User: The target is a DinB family protein from Peribacillus butanolivorans.

Target sequence: MKEKQPETKEMNLTSLMKDYANYNLWANAQLIDWLKTNPSEIIEQKIPSSFPSIKWTLKHVSVGEKFWLEVLKQESTPDIGVFSDRSNKTVEEVFKMSVDNSKELALYVNSLPESSITKDCHVETPWLM

Starting minibinder: SYAKVVKNAIDAFEKEVEKLEQAPDSDKASKKVRKAVRKIEKEMAKKRKGKFSIALILIFILLSQLFENLVIKRLLRDLQEEQS

All structures and binding outcomes here are computed, and none is measured.

With P24I/I54L in the binder, is predicted binding tightened or loosened?

Model: Seemingly neither, so the starting design remains the parent sequence. Binder position 24 lies in a loop with no lasting target contact either way. In helix 3, leucine 54 keeps isoleucine's packing against target L72 and I117 and its backbone hydrogen bond to K119, and also reaches L112. This patch appears to accept either aliphatic shape.

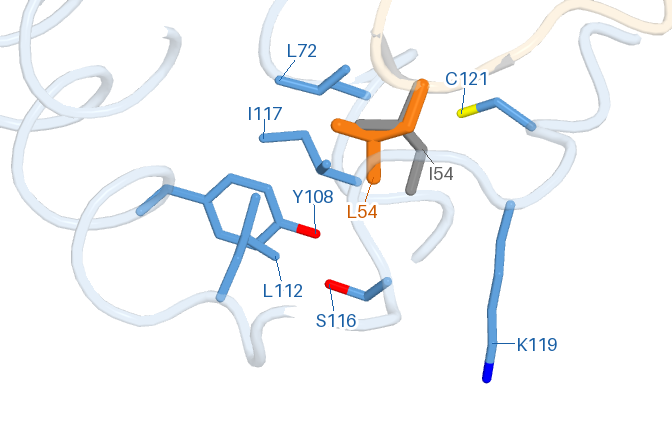
I54L near target L72, L112, I117 and K119, with the old side chain gray, the new one orange and target residues blue. These views use one predicted model apiece and draw its polar contacts as dashes; the description keeps to bonds found in a majority of the models.

User: Does K73E make this a better binder?

Model: No, it is predicted to be no different, and the parent sequence stays. This helix 3 lysine rests against target L31 and W34, while glutamate keeps only W34. Binder M44 gains contacts with target T125 and L128. The tolerated reversal suggests that charge matters little at position 73.

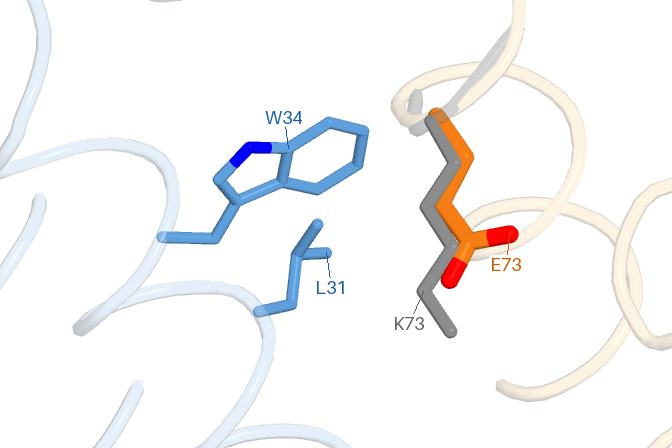
K73E beside target L31 and W34.

User: Is the interaction likely to be reinforced by F52P?

Model: No, the prediction leaves it as is, so F52 stays. In the binder's strand, proline retains the backbone hydrogen bond to target C121 but gives up the ring's packing on V123. Binder G50 also loses its backbone bond to V123, so the pairing seems to tolerate some fraying.

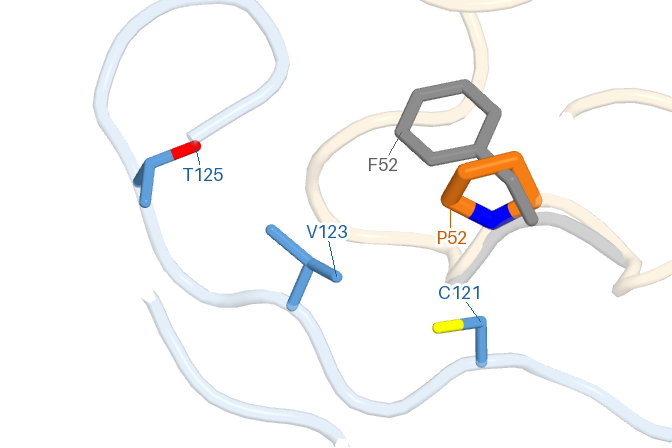
F52P with target C121, V123 and T125.

User: Would swapping the parent sequence for the A3L mutant improve our hit?

Model: No, the modelled change is lateral and is not kept. Neither side chain at this helix 1 position makes steady contact with the target.

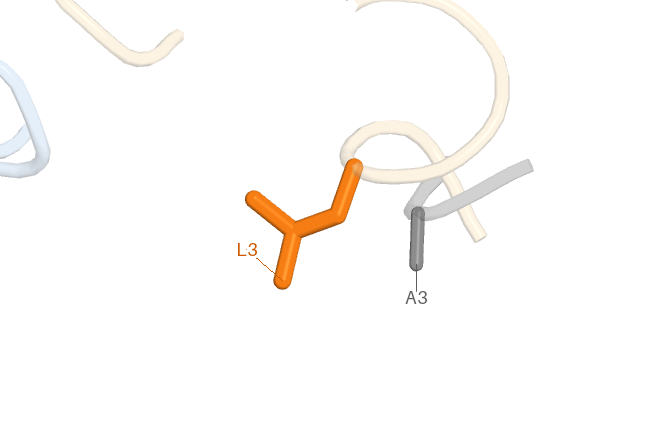
A3L, with no target residue near enough to draw.

User: Does L62V tighten or loosen binding?

Model: It loosens it, going by the prediction, and is dropped. Both residues pack from helix 3 against target Y20 and N24, though binder M44 loses touch with target W68. The shorter, beta-branched valine may fill the site less well, and it is generally less suited to a helix.

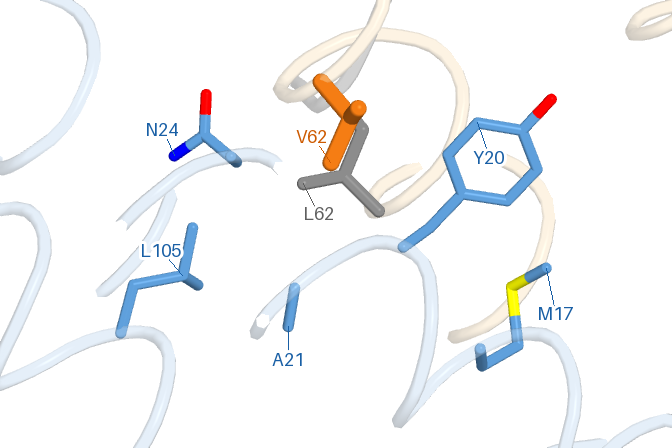
L62V among target M17, Y20, A21, N24 and L105.

User: Is the K51L mutant a better binder?

Model: No, it is predicted to be a worse one, so K51 stays. This strand lysine lies against target D120, whereas leucine shifts to H122, and binder M44 again parts from target W68. Losing a positive charge near the aspartate may be the cost.

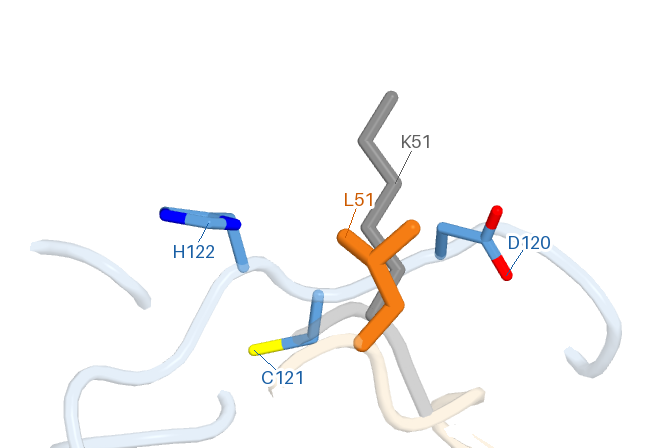
K51L alongside target D120, C121 and H122.

User: Is F13L/F60H likely to reinforce the interaction?

Model: No, it is expected to stay much the same, and neither mutation is kept. Binder position 13, in helix 1, still meets target Y20, and position 60, in helix 3, still meets target W68. The smaller replacements apparently preserve enough packing against these aromatic rings.

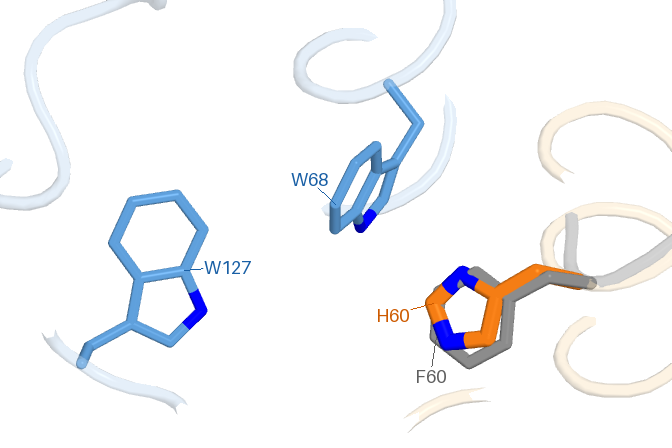
F60H near target W68 and W127.

User: Would moving to L76K improve our hit?

Model: No, it is a predicted setback and is discarded. In helix 3, L76 nestles against target W34, N38 and I54. Lysine loses the contact with target I54 and brings a charge to a largely nonpolar patch, which probably suits it poorly.

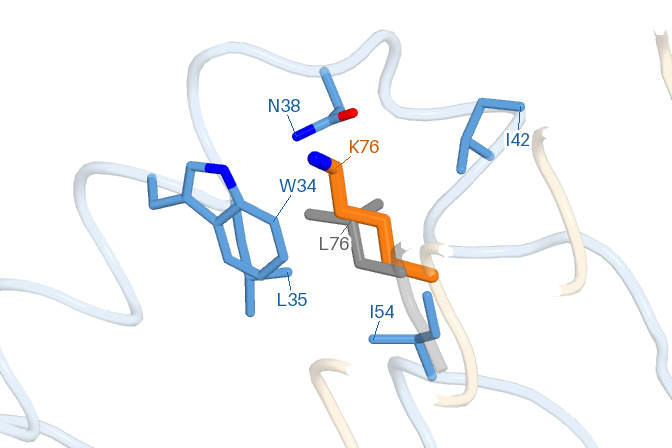
L76K among target W34, L35, N38, I42 and I54.

User: With L76E instead, is binding tightened or loosened?

Model: Loosened, by the look of the model, so leucine stays. Glutamate keeps leucine's target partners, adds L35 and hydrogen bonds to N38. With both charges faring worse, the likely lesson is that extra contacts cannot repay the cost of stripping water from a charged group here.

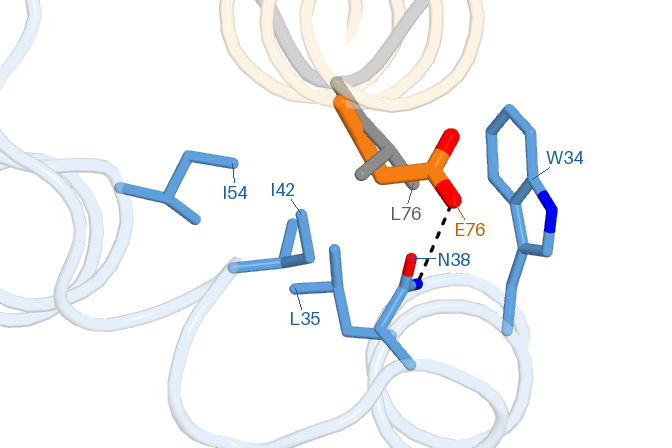
L76E with target W34, L35, N38 and I54.

User: Does L62K make a better binder?

Model: No, the prediction is a far worse one, and it is rejected. Lysine still touches target Y20 but loses N24. Farther off, binder G50, K51 and F60 lose their contacts with target V123, D120 and W68, respectively. A charge in this mostly hydrophobic site may unsettle the wider interface.

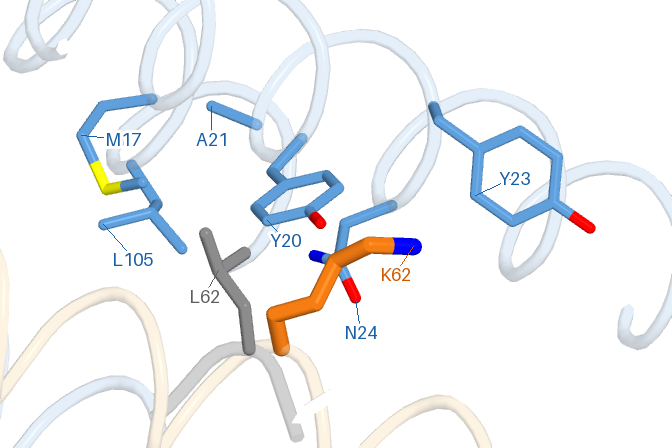
L62K near target M17, Y20, N24 and L105.

User: Is the interaction likely to be reinforced by A55G?

Model: No, it is computed to be about the same, so A55 stays. Glycine loses the methyl group's packing against target L13 and I117 but keeps the backbone hydrogen bond to I117. That bond may matter more than the side chain this early in helix 3.

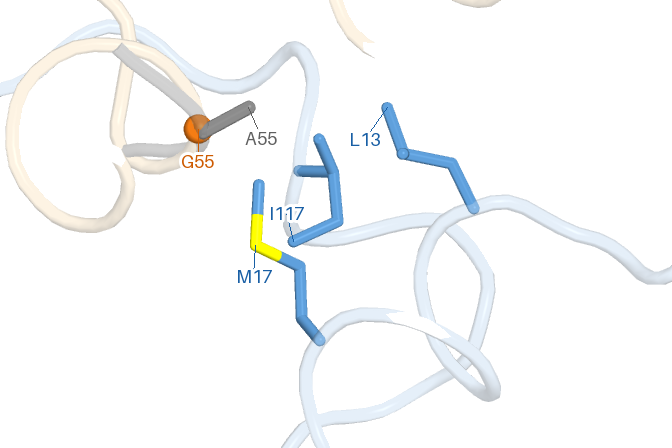
A55G beside target L13, M17 and I117.

User: Would trading the parent sequence for F60Y/N69R improve our hit?

Model: Yes, it is a predicted improvement, and this mutant becomes the parent sequence. In helix 3, Y60 keeps the contact with target W68. N69 hydrogen bonds to the backbone of target A27 and touches L31, while the longer arginine bonds to target N24 and N28 and lies along A27, N28 and L31. Binder E21 also gains a hydrogen bond to target Y23. Arginine's reach and multiple donors plausibly suit the target's asparagines, but the mutations arrive together, so neither can take sole credit.

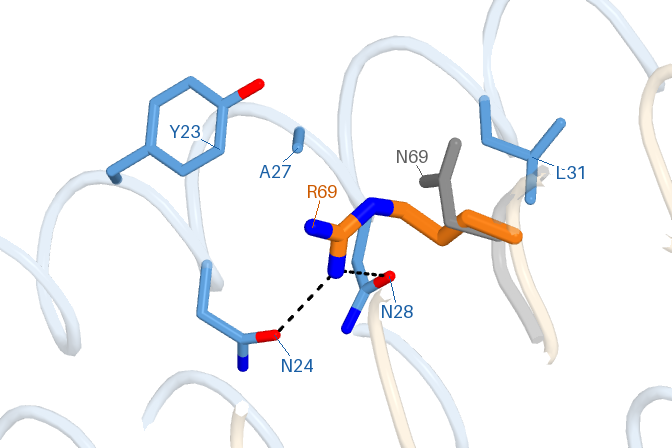
N69R with target N24, A27, N28 and L31.

User: With A45W on this new parent sequence, is binding tightened or loosened?

Model: Loosened, according to the prediction, so A45 stays. This helix 2 alanine only grazes target L128 and M129. Tryptophan packs against L128, but binder I61 loses its contact with target L105. The bulky ring may shift how the binder sits.

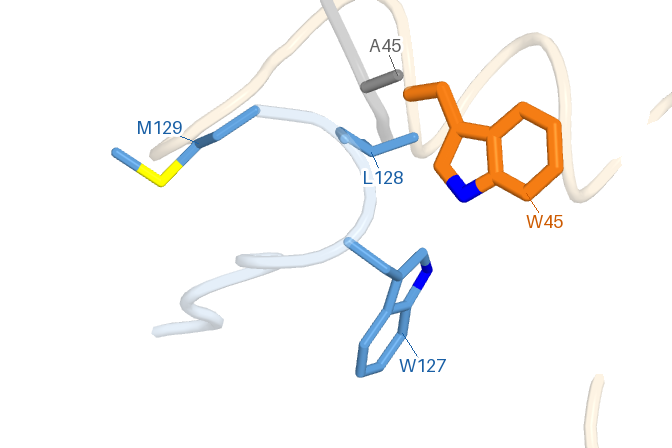
A45W next to target W127, L128 and M129.

User: Does L62W/Q83T make this a better binder?

Model: No, predicted binding is no different, and the parent sequence stands. Tryptophan keeps target Y20 and N24 and adds M17, A21 and L105. Near the end of helix 3, Q83 brushes target I42 and Q45, and threonine only I42. Position 62 seems to have room for a large hydrophobic group, although the two mutations could be masking each other's effects.

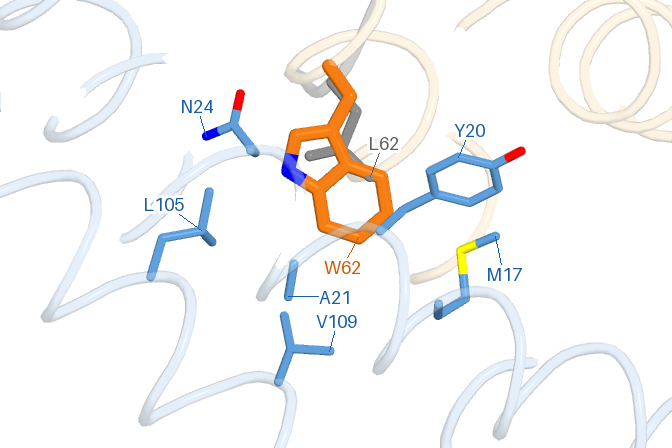
L62W among target M17, Y20, A21, N24 and L105.

User: Is K47I likely to reinforce the interaction?

Model: No, it is expected to undermine it, so K47 stays. This loop residue makes a backbone hydrogen bond with target T125, while isoleucine has no stable target contact. The bond from binder E21 to target Y23 also disappears. A branched side chain may alter the loop leading into the strand.

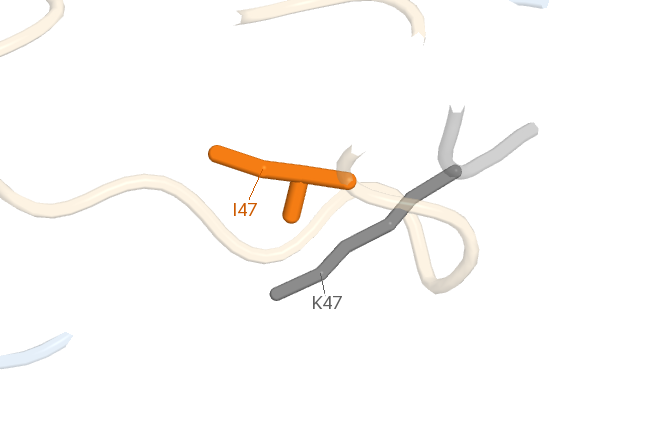
K47I, with the old binder laid onto the new pose and no target residue close enough to draw.

User: Would switching to E21A/L76Y improve our hit?

Model: No, it is a modelled setback and is not carried forward. In helix 1, alanine loses E21's hydrogen bond and packing with target Y23. Tyrosine 76 bonds to target N38 and trades L35 for I42, while neighbouring binder residues I72, K73 and L75 each lose some packing. The ring may crowd this patch, but either mutation could be responsible.

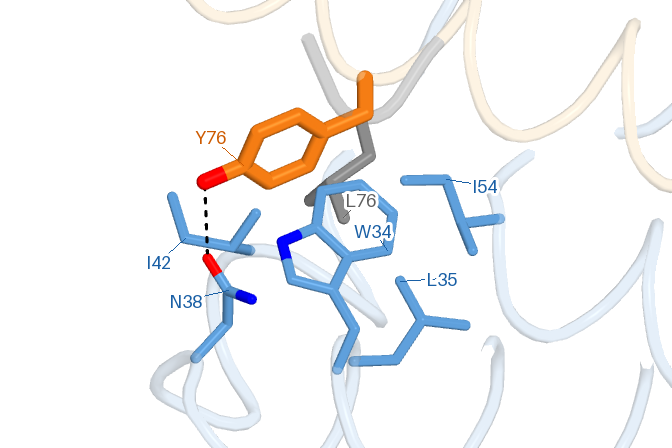
L76Y among target W34, L35, N38, I42 and I54.

User: With F13Y, is binding tightened or loosened?

Model: Greatly tightened, by the look of the prediction, and this mutant becomes the parent sequence. Both rings pack from helix 1 against target Y20, and no hydrogen bond to the target appears for the added hydroxyl. Binder E21 even loses its contacts with target Y23, as does Q65 with target N24. The contacts do not explain this large gain.

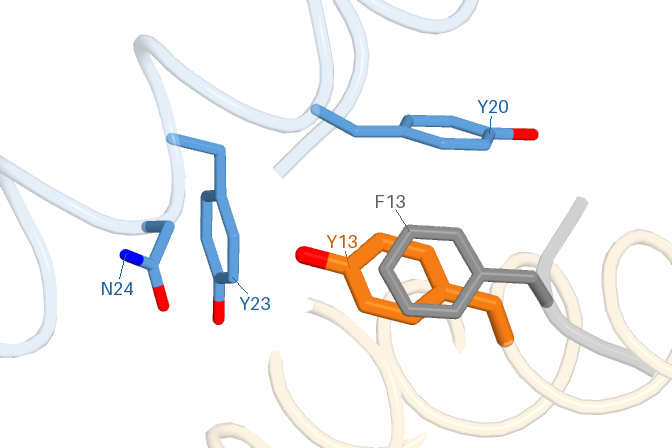
F13Y beside target Y20, Y23 and N24.

User: Does adding E41A/Q80K make a better binder?

Model: No, it is predicted to be far worse, so the parent sequence stays. Position 41, in helix 2, has no steady target contact either way, and lysine 80, in helix 3, keeps glutamine's hydrogen bond to target N38. The losses fall in helix 1, where I10 leaves target M17, Y13 leaves target Y20, and E14 loses its bond to Y20. New contacts from binder Y2 and D27 suggest that this helix shifts, but the cause cannot be pinned on either mutation.

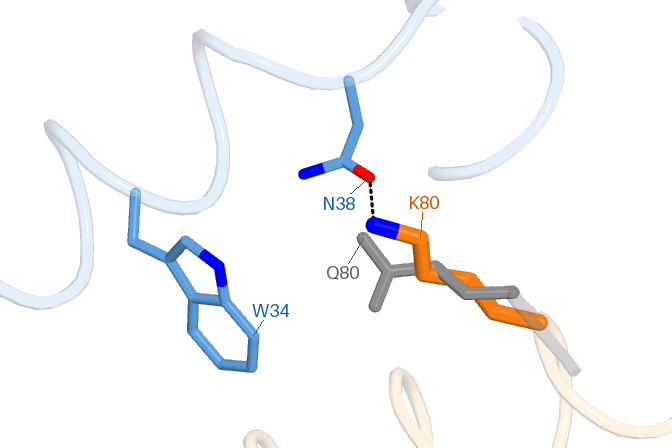
Q80K near target W34 and N38.

User: Which design comes out best overall?

Model: The F13Y/F60Y/N69R mutant, which has a confidently modelled interface and is predicted to bind far better than the starting design.

Final sequence: SYAKVVKNAIDAYEKEVEKLEQAPDSDKASKKVRKAVRKIEKEMAKKRKGKFSIALILIYILLSQLFERLVIKRLLRDLQEEQS

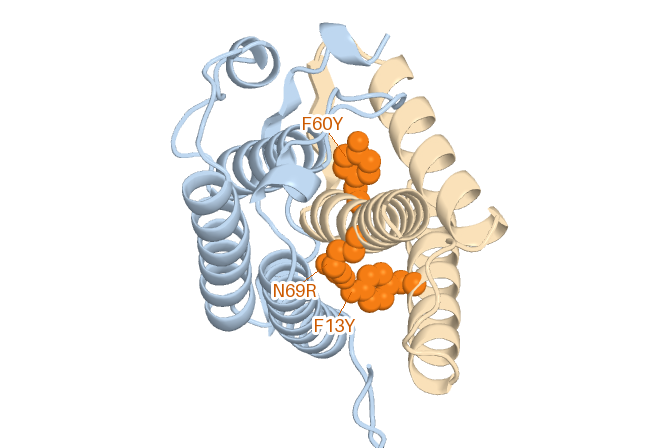
The whole final complex, with the target pale blue, the binder pale orange and the F13Y, F60Y and N69R side chains as orange spheres.

User: What does this target want from a binder?

Model: The predictions favor a long helix with a mostly hydrophobic face. Binder I54, I57, L58, Y60 and I61 cover the region around target W68 and L72, while I72, L75, L76 and L79 cover the region around target L31, W34, I47 and I54. Nothing tried beats leucine at binder positions 62 and 76. Polar residues complete this helix, with Q65 bonding to the backbone of target V61, Q80 to target N38, and R69, favored together with Y60, to target N24.

Beside it, they favor a short strand, binder residues 49 to 52, paired with the target's strand around C121 and V123, with lysines retained at binder positions 47 and 51. In helix 1, tyrosine at position 13 against target Y20 gives the clearest predicted gain from a single mutation.

The predictions argue against lysine or valine at binder position 62, either charge at 76, tryptophan at 45, and aliphatic replacements for K47 or K51, as well as the pairs E21A/L76Y and E41A/Q80K. They favor side chains that match the size and polarity of their site, since added contacts alone often bring no predicted gain.